# Mutating a nanobody against a type II secretion system chaperone protein

The binder covers a mostly helical surface of the type II secretion system chaperone protein, where a patch of leucines is bordered by arginines and tyrosines. Every structure and effect described here is predicted, and none rests on binding measurements.

Target sequence: MTQIYDASPKELAAMAQRYLRDGILSRATYCYERLMYLGCLRRTGYLRLALVYTKQGKDNAAERVLNRYRAIYKY

Starting nanobody: QVQLQESGGGLVQAGGSLRLSCAASGHISSSYAIGWFRQAPGKEREFVGAIRWSDGSTSYADSVKDRFTISRDNAKNTVYLEMNNLKPEDTAVYYCAAGFGLSPEISSEDLILYWGQGTQVTVSS

Co-folded model of the target and the binder:
Amino acid sequence: MTQIYDASPKELAAMAQRYLRDGILSRATYCYERLMYLGCLRRTGYLRLALVYTKQGKDNAAERVLNRYRAIYKY
Amino acid sequence: QVQLQESGGGLVQAGGSLRLSCAASGHISSSYAIGWFRQAPGKEREFVGAIRWSDGSTSYADSVKDRFTISRDNAKNTVYLEMNNLKPEDTAVYYCAAGFGLSPEISSEDLILYWGQGTQVTVSS
């Protein structure tokens, strides 16, 4: 298993998209949340995190991330 | 959860017009955009245009700008794609889609939550 805890922001971003593509939602969530914590989450990353939360039925978390996205990018 | 149902596809001669409808059932969050993708034979599915549900703003792929118009009817939860001056290269299966962000700059399919079944549009010369 690749050690998520050791991954750089670049590696985290690539892993997040692979996990999302593969439907491994809990690992995708960890990667996107880690990127957000590090200040390294890009514009589309916020939307993908919201999508991951929505697929998990976590609508409140999705809305919180979308509110942050809208504040940053005036969406 | 949202279900999307396209209608209005068919055969039309070049230069003609066609109007597609996408009826959405269920709650449409103001955070969603609803829009259209198309897939021509042998090609990847591509973004056509979308309408943001919060404010009704529209965006379009460059290839269809000025020929296609997206509108909505909030009371019917329906999005329309009005296609004018159709060309043979517009021949494709047109899919309704709902998701986040949908614009020319942000049109990745991994941002789509719900897809319709698709409707065939064929433009003959």
């Amino acid at each position: 298993m690749t050690q998520i805890y050791d991954a750089s922001p670049k590696e985290l971003a690539a892993m997040a998209q692979r996990y999302l593509r593969d439907g491994i939602l809990s690992r995708a969530t960890y990667c996107y949340e880690r990127l957000m914590y590090l200040g390294c989450l890009r514009r589309t990353g916020y939307l993908r995190l919201a999508l991951v939360y929505t697929k998990q039925g976590k609508d409140n978390a999705a809305e919180r991330v979308l509110n942050r996205y809208r504040a940053i990018y005036k969406y | 959860q949202v279900q999307l149902q396209e209608s209005g596809g068919g055969l039309v001669q070049a230069g003609g017009s066609l109007r597609l409808s996408c009826a959405a059932s269920g709650h449409i969050s103001s955070s969603y955009a609803i829009g259209w993708f198309r897939q021509a034979p042998g090609k990847e599915r591509e973004f056509v245009g979308a309408i943001r549900w919060s404010d009704g703003s529209t965006s379009y792929a460059d290839s269809v700008k000025d020929r296609f118009t997206i509108s909505r009817d909030n009371a019917k939860n329906t999005v329309y794609l009005e296609m004018n001056n159709l060309k043979p290269e517009d021949t494709a299966v047109y899919y309704c889609a709902a998701g986040f962000g949908l614009s020319p700059e942000i049109s990745s399919e991994d941002l789509i939550l719900y897809w319709g079944q698709g409707t065939q549009v064929t433009v003959s010369s």

Numbering is sequential along each chain and follows no antibody scheme. Of the binder's three loops, CDR3 makes most of the starting contacts. Its Phe100, Ile106, Leu111 and Leu113 cover the patch around target Leu47 and Leu51, and its Asp110 forms a salt bridge with target Arg48. Ser31 in CDR1 hydrogen-bonds to target Glu63 and Arg70, while Arg52 in CDR2 rests against target Tyr75.

Each mutant is made from the running best, initially this nanobody, and compared with it. Residues belong to the binder unless marked as the target's.

## Glu105 to Asp and Ile112 to Val

Q: What comes of shortening two CDR3 side chains?

A: The pair is predicted to be harmless, but is not carried forward. Asp105 grazes target Arg43, where Glu105 had no steady contact, and position 112 still brushes target Leu51. Ile106 loses its packing against target Arg43 and Leu47.

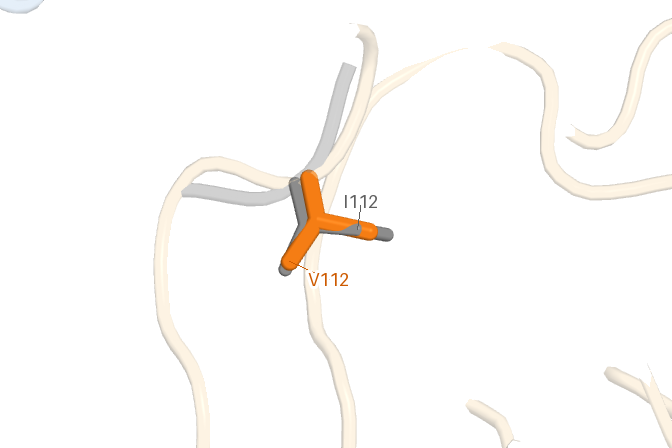
Ile112 to Val, with the old side chain gray and the new one orange; target residues, blue in other close-ups, are too distant to appear. The close-ups each come from a single predicted structure, whose polar contacts are dashed; only those that persist from model to model count as bonds in the text.

## Asp110 to Pro and Leu113 to Trp

Q: How does CDR3 take a proline and a tryptophan?

A: The predicted loss is large. Asp110 had paired with target Arg48, and Leu113 had lain against target Leu51 and Thr54, but the mutant cannot be placed reliably. Lost charge, a constrained backbone or added bulk could each be responsible.

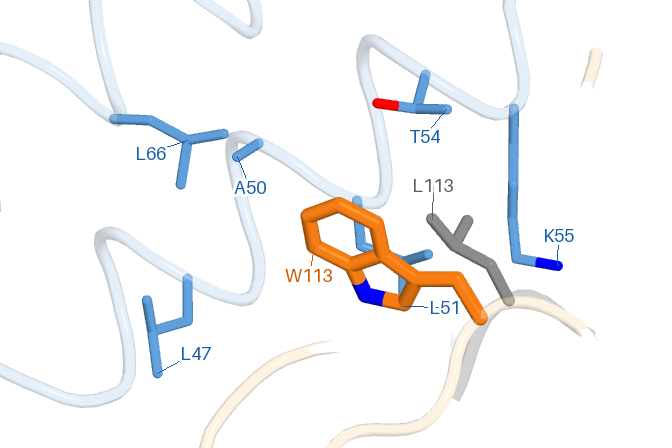
Leu113 to Trp among target residues including Leu51, Thr54 and Lys55.

## Gly99 to Ala and Ile112 to Val

Q: What if Val112 comes with an alanine elsewhere in CDR3?

A: Predicted binding is stronger, and this mutant becomes the running best. Position 99 has no steady contact before or after, and Val112 still grazes target Leu51. Phe100 gains target Thr54, while it and Ile106 lose target Leu47. These contacts do not explain the gain. Alanine may stiffen the loop, but neither mutation is tested alone.

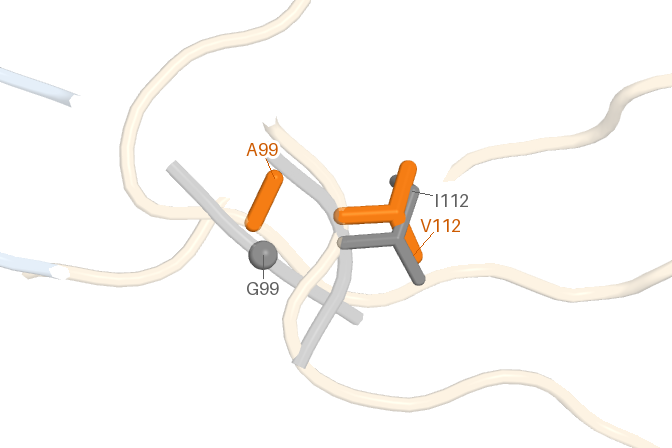
Gly99 to Ala and Ile112 to Val, with no target residue near enough to draw.

## Ser108 to Leu and Asp110 to Glu

Q: Do longer CDR3 side chains suit target Arg48?

A: Together they are predicted to be very harmful. Glu110 keeps the salt bridge, and position 108 still only skims that arginine. Elsewhere Arg52 leaves target Tyr75, while Ser31 gains a hydrogen bond to target Arg70 and Leu102 meets target Tyr69. Neither mutation can be singled out.

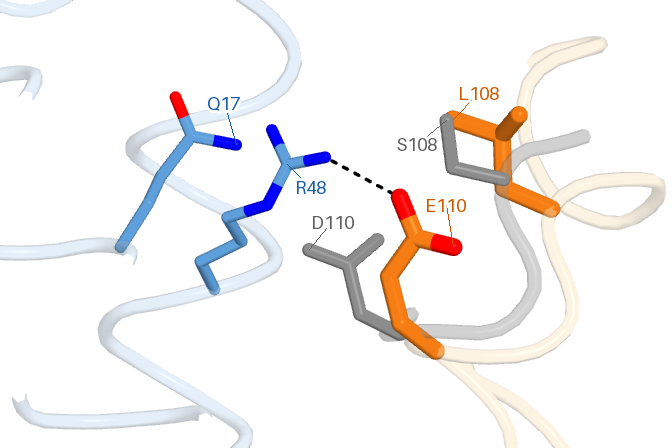
Ser108 to Leu and Asp110 to Glu beside target Gln17 and Arg48.

## Ser31 to Pro and Ser108 to Asn

Q: What follows from replacing serines in CDR1 and CDR3?

A: Predicted binding is weaker. Ser31 lightly touches target Leu66 and Arg70 in the running best, whereas Pro31 settles against that leucine. Position 108 still skims target Arg48. Proline may constrain CDR1 awkwardly, though the asparagine could also matter.

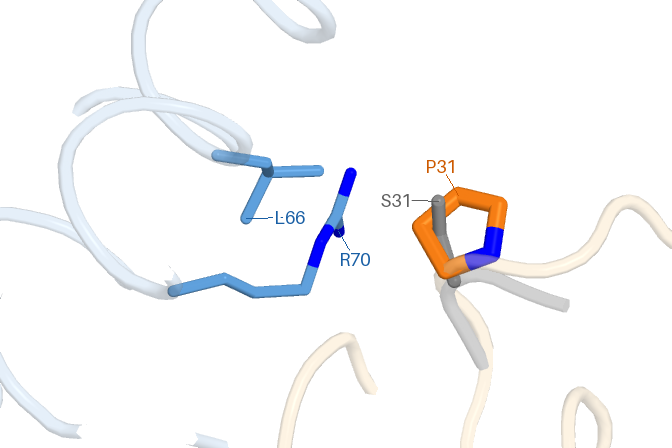
Ser31 to Pro near target Leu66 and Arg70.

## Ser54 to Arg

Q: What does another arginine do in CDR2?

A: It brings a predicted gain and joins the running best. Ser54 had no steady contact, but Arg54 lies against target Arg70 despite their like charges. Arg52 also gains a hydrogen bond to the backbone of target Tyr75. Arginines can stack their flat ends, so packing may outweigh repulsion.

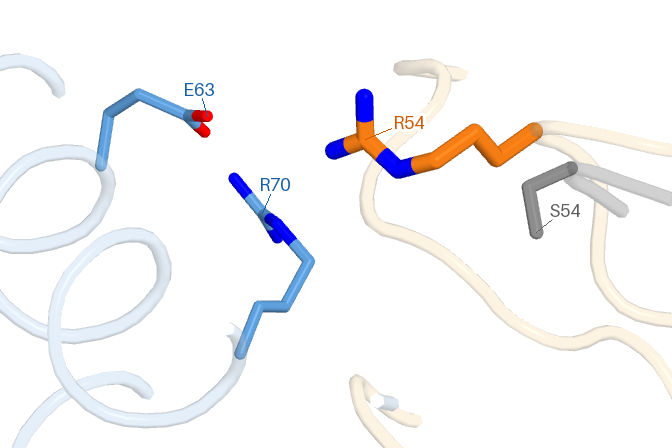
Ser54 to Arg with target Glu63 and Arg70.

## Arg52 to Lys

Q: Can lysine stand in for this CDR2 arginine?

A: Predicted binding is about the same, and Arg52 stays. Lysine loses the hydrogen bond to the backbone of target Tyr75 but still rests against that residue, suggesting that the packing matters more.

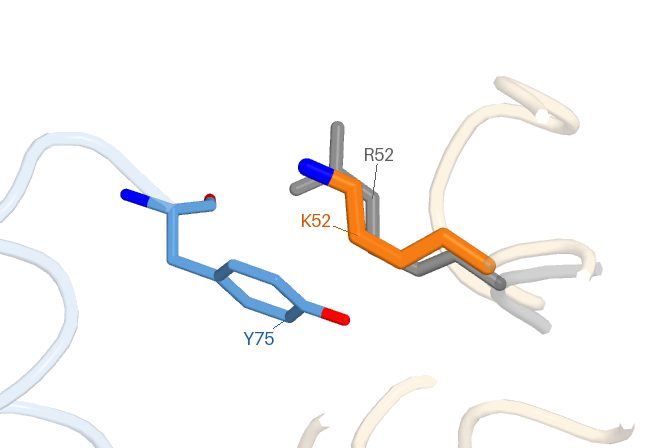
Arg52 to Lys beside target Tyr75.

## Ser31 to Asp

Q: How does a negative charge fare in CDR1?

A: The predicted effect is strongly negative. Serine hydrogen-bonded to target Glu63, whereas aspartate puts a like charge beside it and forms a salt bridge with target Arg70. Arg52 and Arg54 lose their packing, although Leu102 gains target Leu47 and Tyr69. Repulsion and the disturbance of CDR2 probably outweigh the new bridge.

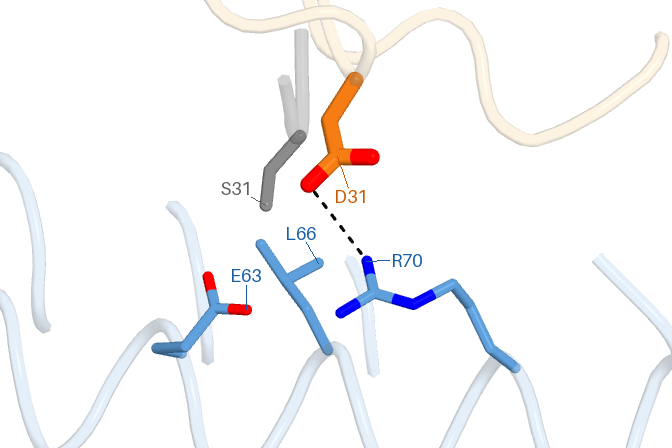
Ser31 to Asp with target Glu63, Leu66 and Arg70.

## Arg52 to Ser and Tyr114 to Met

Q: What happens with smaller residues in CDR2 and CDR3?

A: This mutant is far inferior by the score. Ser52 loses both the packing and the hydrogen bond with target Tyr75, and Met114 gives up a faint contact with target Thr54. Leu111 also leaves target Thr44. The lost packing at 52 is a plausible cause, but is not isolated.

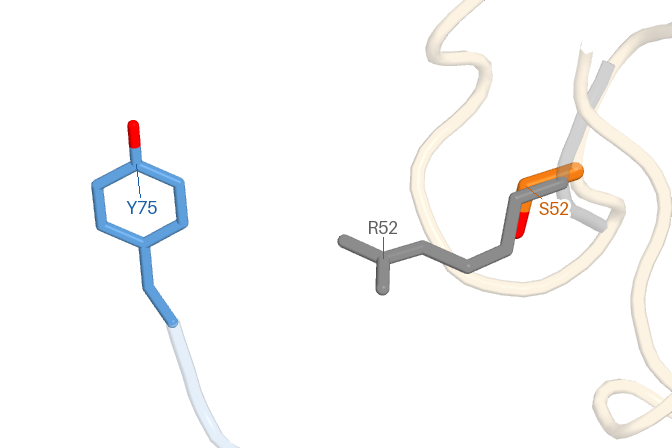
Arg52 to Ser with target Tyr75.

## Tyr32 to Gln

Q: Does it matter if this CDR1 ring becomes a flexible amide?

A: Yes, there is a predicted loss. Neither residue contacts the target steadily, so the interface offers no direct explanation. The ring may support the binder's own loops.

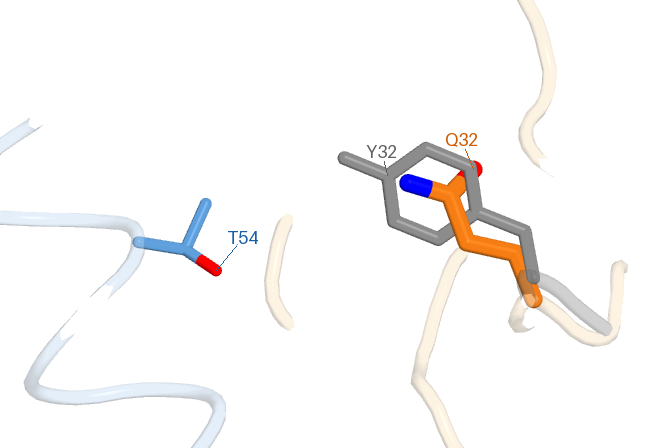
Tyr32 to Gln near target Thr54.

## Tyr32 to Phe

Q: What if the same tyrosine loses only its hydroxyl?

A: The mutation is predicted to be harmless, and Tyr32 is retained. Position 32 still has no steady contact, though Ser31 gains a hydrogen bond to target Arg70 and Leu113 reaches target Lys55. The hydroxyl appears dispensable.

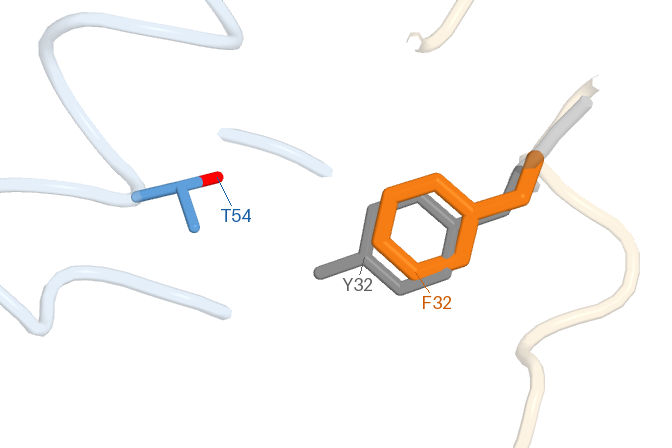
Tyr32 to Phe near target Thr54.

## Arg54 to Tyr

Q: Would an uncharged ring in CDR2 suit target Arg70?

A: The swap is predicted to be harmful. Tyr54 loses the packing against that arginine and finds no other steady partner. The hydrogen bonds of Ser31 and Arg52 disappear too. Removing a like charge apparently does not repay the lost contacts.

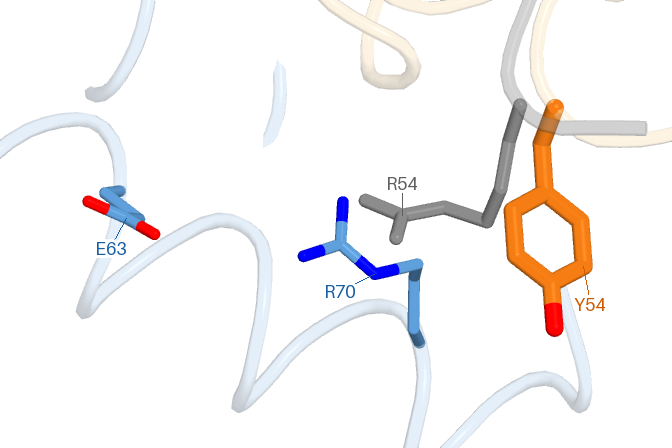
Arg54 to Tyr with target Glu63 and Arg70.

## Tyr32 to Lys and Gly101 to Asp

Q: What do opposite charges in CDR1 and CDR3 bring?

A: The predicted effect is about neutral, and neither is kept. Gly101 only brushed target Leu47 and Tyr75. Asp101 presses against both, hydrogen-bonds to target Tyr69 and forms a salt bridge with target Arg43, while Lys32 grazes target Tyr75. However, Ser31 and Arg52 lose their hydrogen bonds and Arg54 its packing, so gains and losses may cancel.

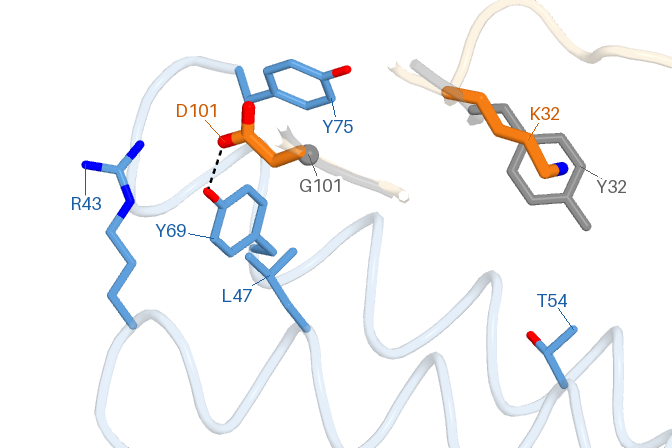
Tyr32 to Lys and Gly101 to Asp with target Arg43, Leu47, Thr54, Tyr69 and Tyr75.

## Leu102 to Thr

Q: How does a smaller, polar residue do at this CDR3 position?

A: Predicted binding is much weaker. Threonine sits more firmly against target Tyr75 than leucine did, but among other shifts Arg52 loses its hydrogen bond, Ile106 leaves target Arg43 and Leu111 trades target Thr44 for target Leu47. Leucine may help shape the loop.

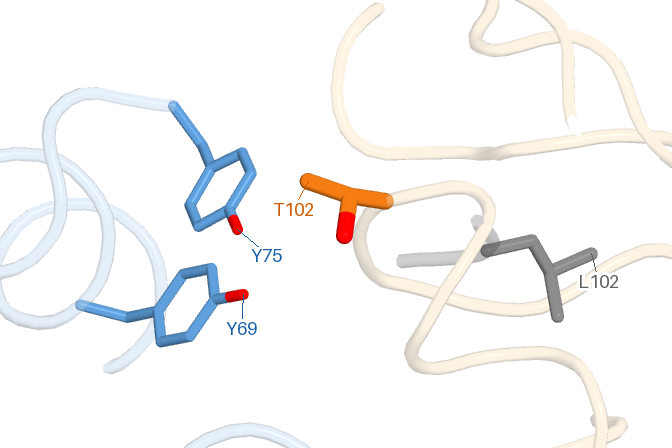
Leu102 to Thr beside target Tyr69 and Tyr75.

## Val112 to Asp

Q: What does a charge do at the fringe of CDR3's contact area?

A: It causes a large predicted loss. Valine only skimmed target Leu51, yet with aspartate the binder has no reliable placement. A carboxylate may be costly beside the leucine patch, or may upset the loop's fold.

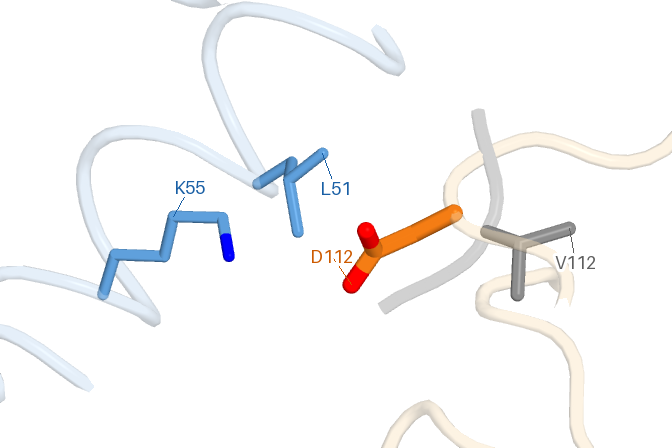
Val112 to Asp near target Leu51 and Lys55.

## Phe100 to Asp

Q: Can an acid replace this CDR3 ring?

A: The mutation is predicted to be very harmful. Phenylalanine nestled among target Ala50, Leu51, Thr54 and Leu66, and without it the binding arrangement is uncertain. This largely nonpolar surface probably cannot compensate a charge for the water it must shed.

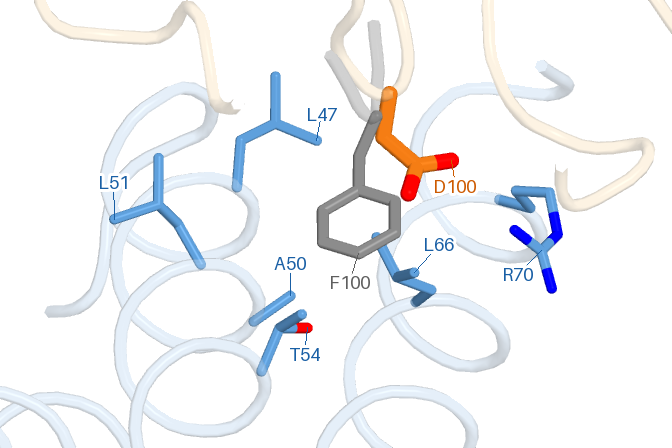
Phe100 to Asp among target residues including Ala50, Leu51, Thr54 and Leu66.

## Phe100 to Ile

Q: What about a nonpolar replacement?

A: By the score, it is far inferior to the running best. Ile100 touches target Leu47 and Leu51 but misses target Ala50, Thr54 and Leu66. The site seems to need the ring's reach and shape as well as its hydrophobicity.

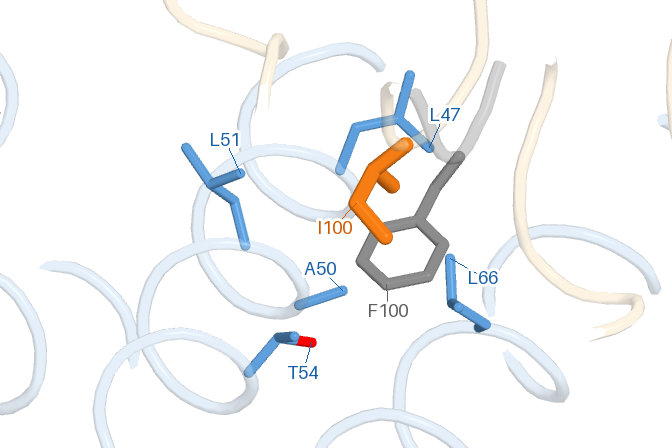
Phe100 to Ile with target Leu47, Ala50, Leu51, Thr54 and Leu66.

## Gly101 to His

Q: What happens when this CDR3 glycine acquires a polar ring?

A: The predicted gain is large, making this the running best. Where glycine made only glancing contact, histidine fits against target Leu47 and Tyr75 and hydrogen-bonds to target Tyr69. Leu111 gains target Leu47, although Phe100 loses target Leu51 and Thr54. Histidine probably fills unused space, and unlike the Lys32 and Asp101 pair, it preserves the CDR1 and CDR2 contacts.

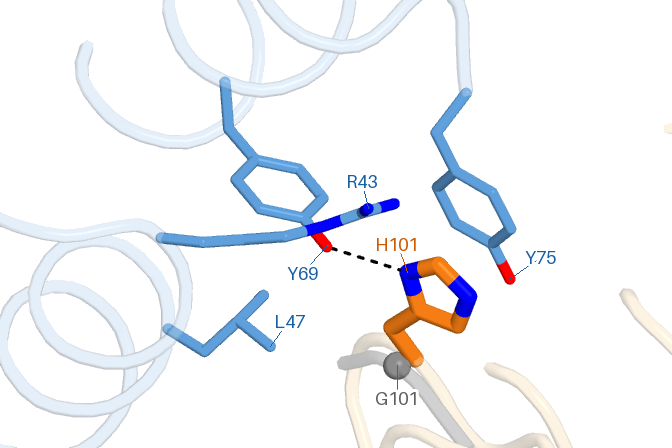
Gly101 to His with target Arg43, Leu47, Tyr69 and Tyr75.

## Leu102 to Trp

Q: How does a larger ring fare next to His101?

A: The predicted effect is strongly negative. Tryptophan, like leucine, merely brushes target Tyr75, so contacts do not explain the loss. Together with the threonine result, this suggests that leucine's shape suits the loop itself.

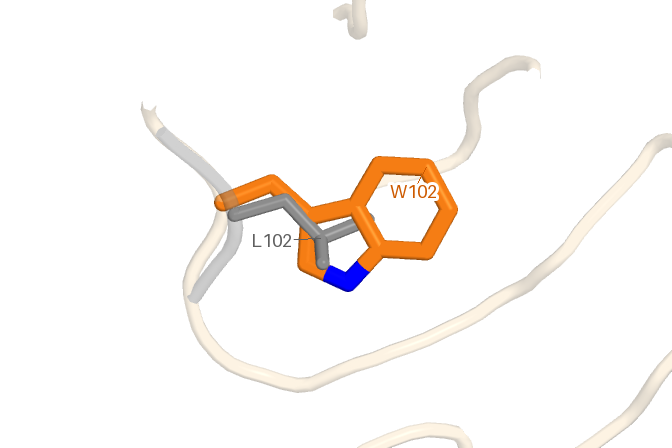
Leu102 to Trp, with no target residue near enough to draw.

## The design with Ser54 to Arg, Gly99 to Ala, Gly101 to His and Ile112 to Val

The overall best carries these four mutations. Its predicted binding is much stronger than the starting nanobody's, and its interface is modelled with confidence.

Final sequence: QVQLQESGGGLVQAGGSLRLSCAASGHISSSYAIGWFRQAPGKEREFVGAIRWRDGSTSYADSVKDRFTISRDNAKNTVYLEMNNLKPEDTAVYYCAAAFHLSPEISSEDLVLYWGQGTQVTVSS

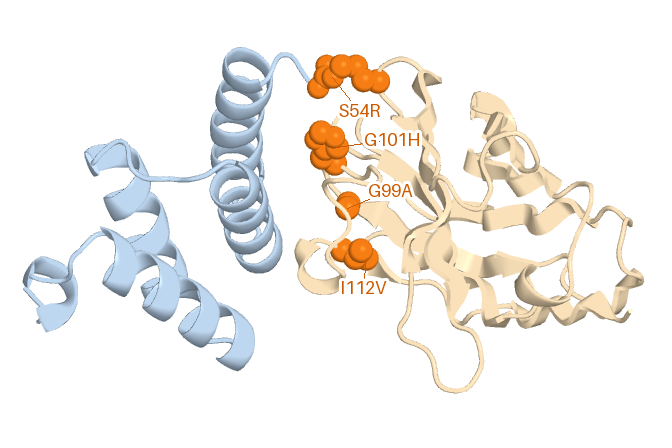
The whole final complex, with the target pale blue, the binder pale orange and the mutated side chains as orange spheres.

## What this target wants from a binder

The predictions favor a CDR3 that covers the leucine patch, with phenylalanine at 100 reaching target Ala50 and Leu66, and histidine at 101 combining packing with a hydrogen bond to target Tyr69. Nonpolar Ile106, Leu111 and Leu113 extend the contact, and Asp110 pairs with target Arg48, though none of these is tested alone.

Around this core, they favor a small, neutral hydrogen-bonding residue at 31, arginine or lysine at 52 against target Tyr75, and arginine at 54 against target Arg70. Leucine is preferred at 102, and tyrosine or phenylalanine over glutamine at 32, despite little direct contact.

They disfavor aspartate at 31, 100 or 112, isoleucine at 100, and threonine or tryptophan at 102. A new salt bridge is not enough for a predicted gain in the mutants that also lose contacts in the neighboring loops.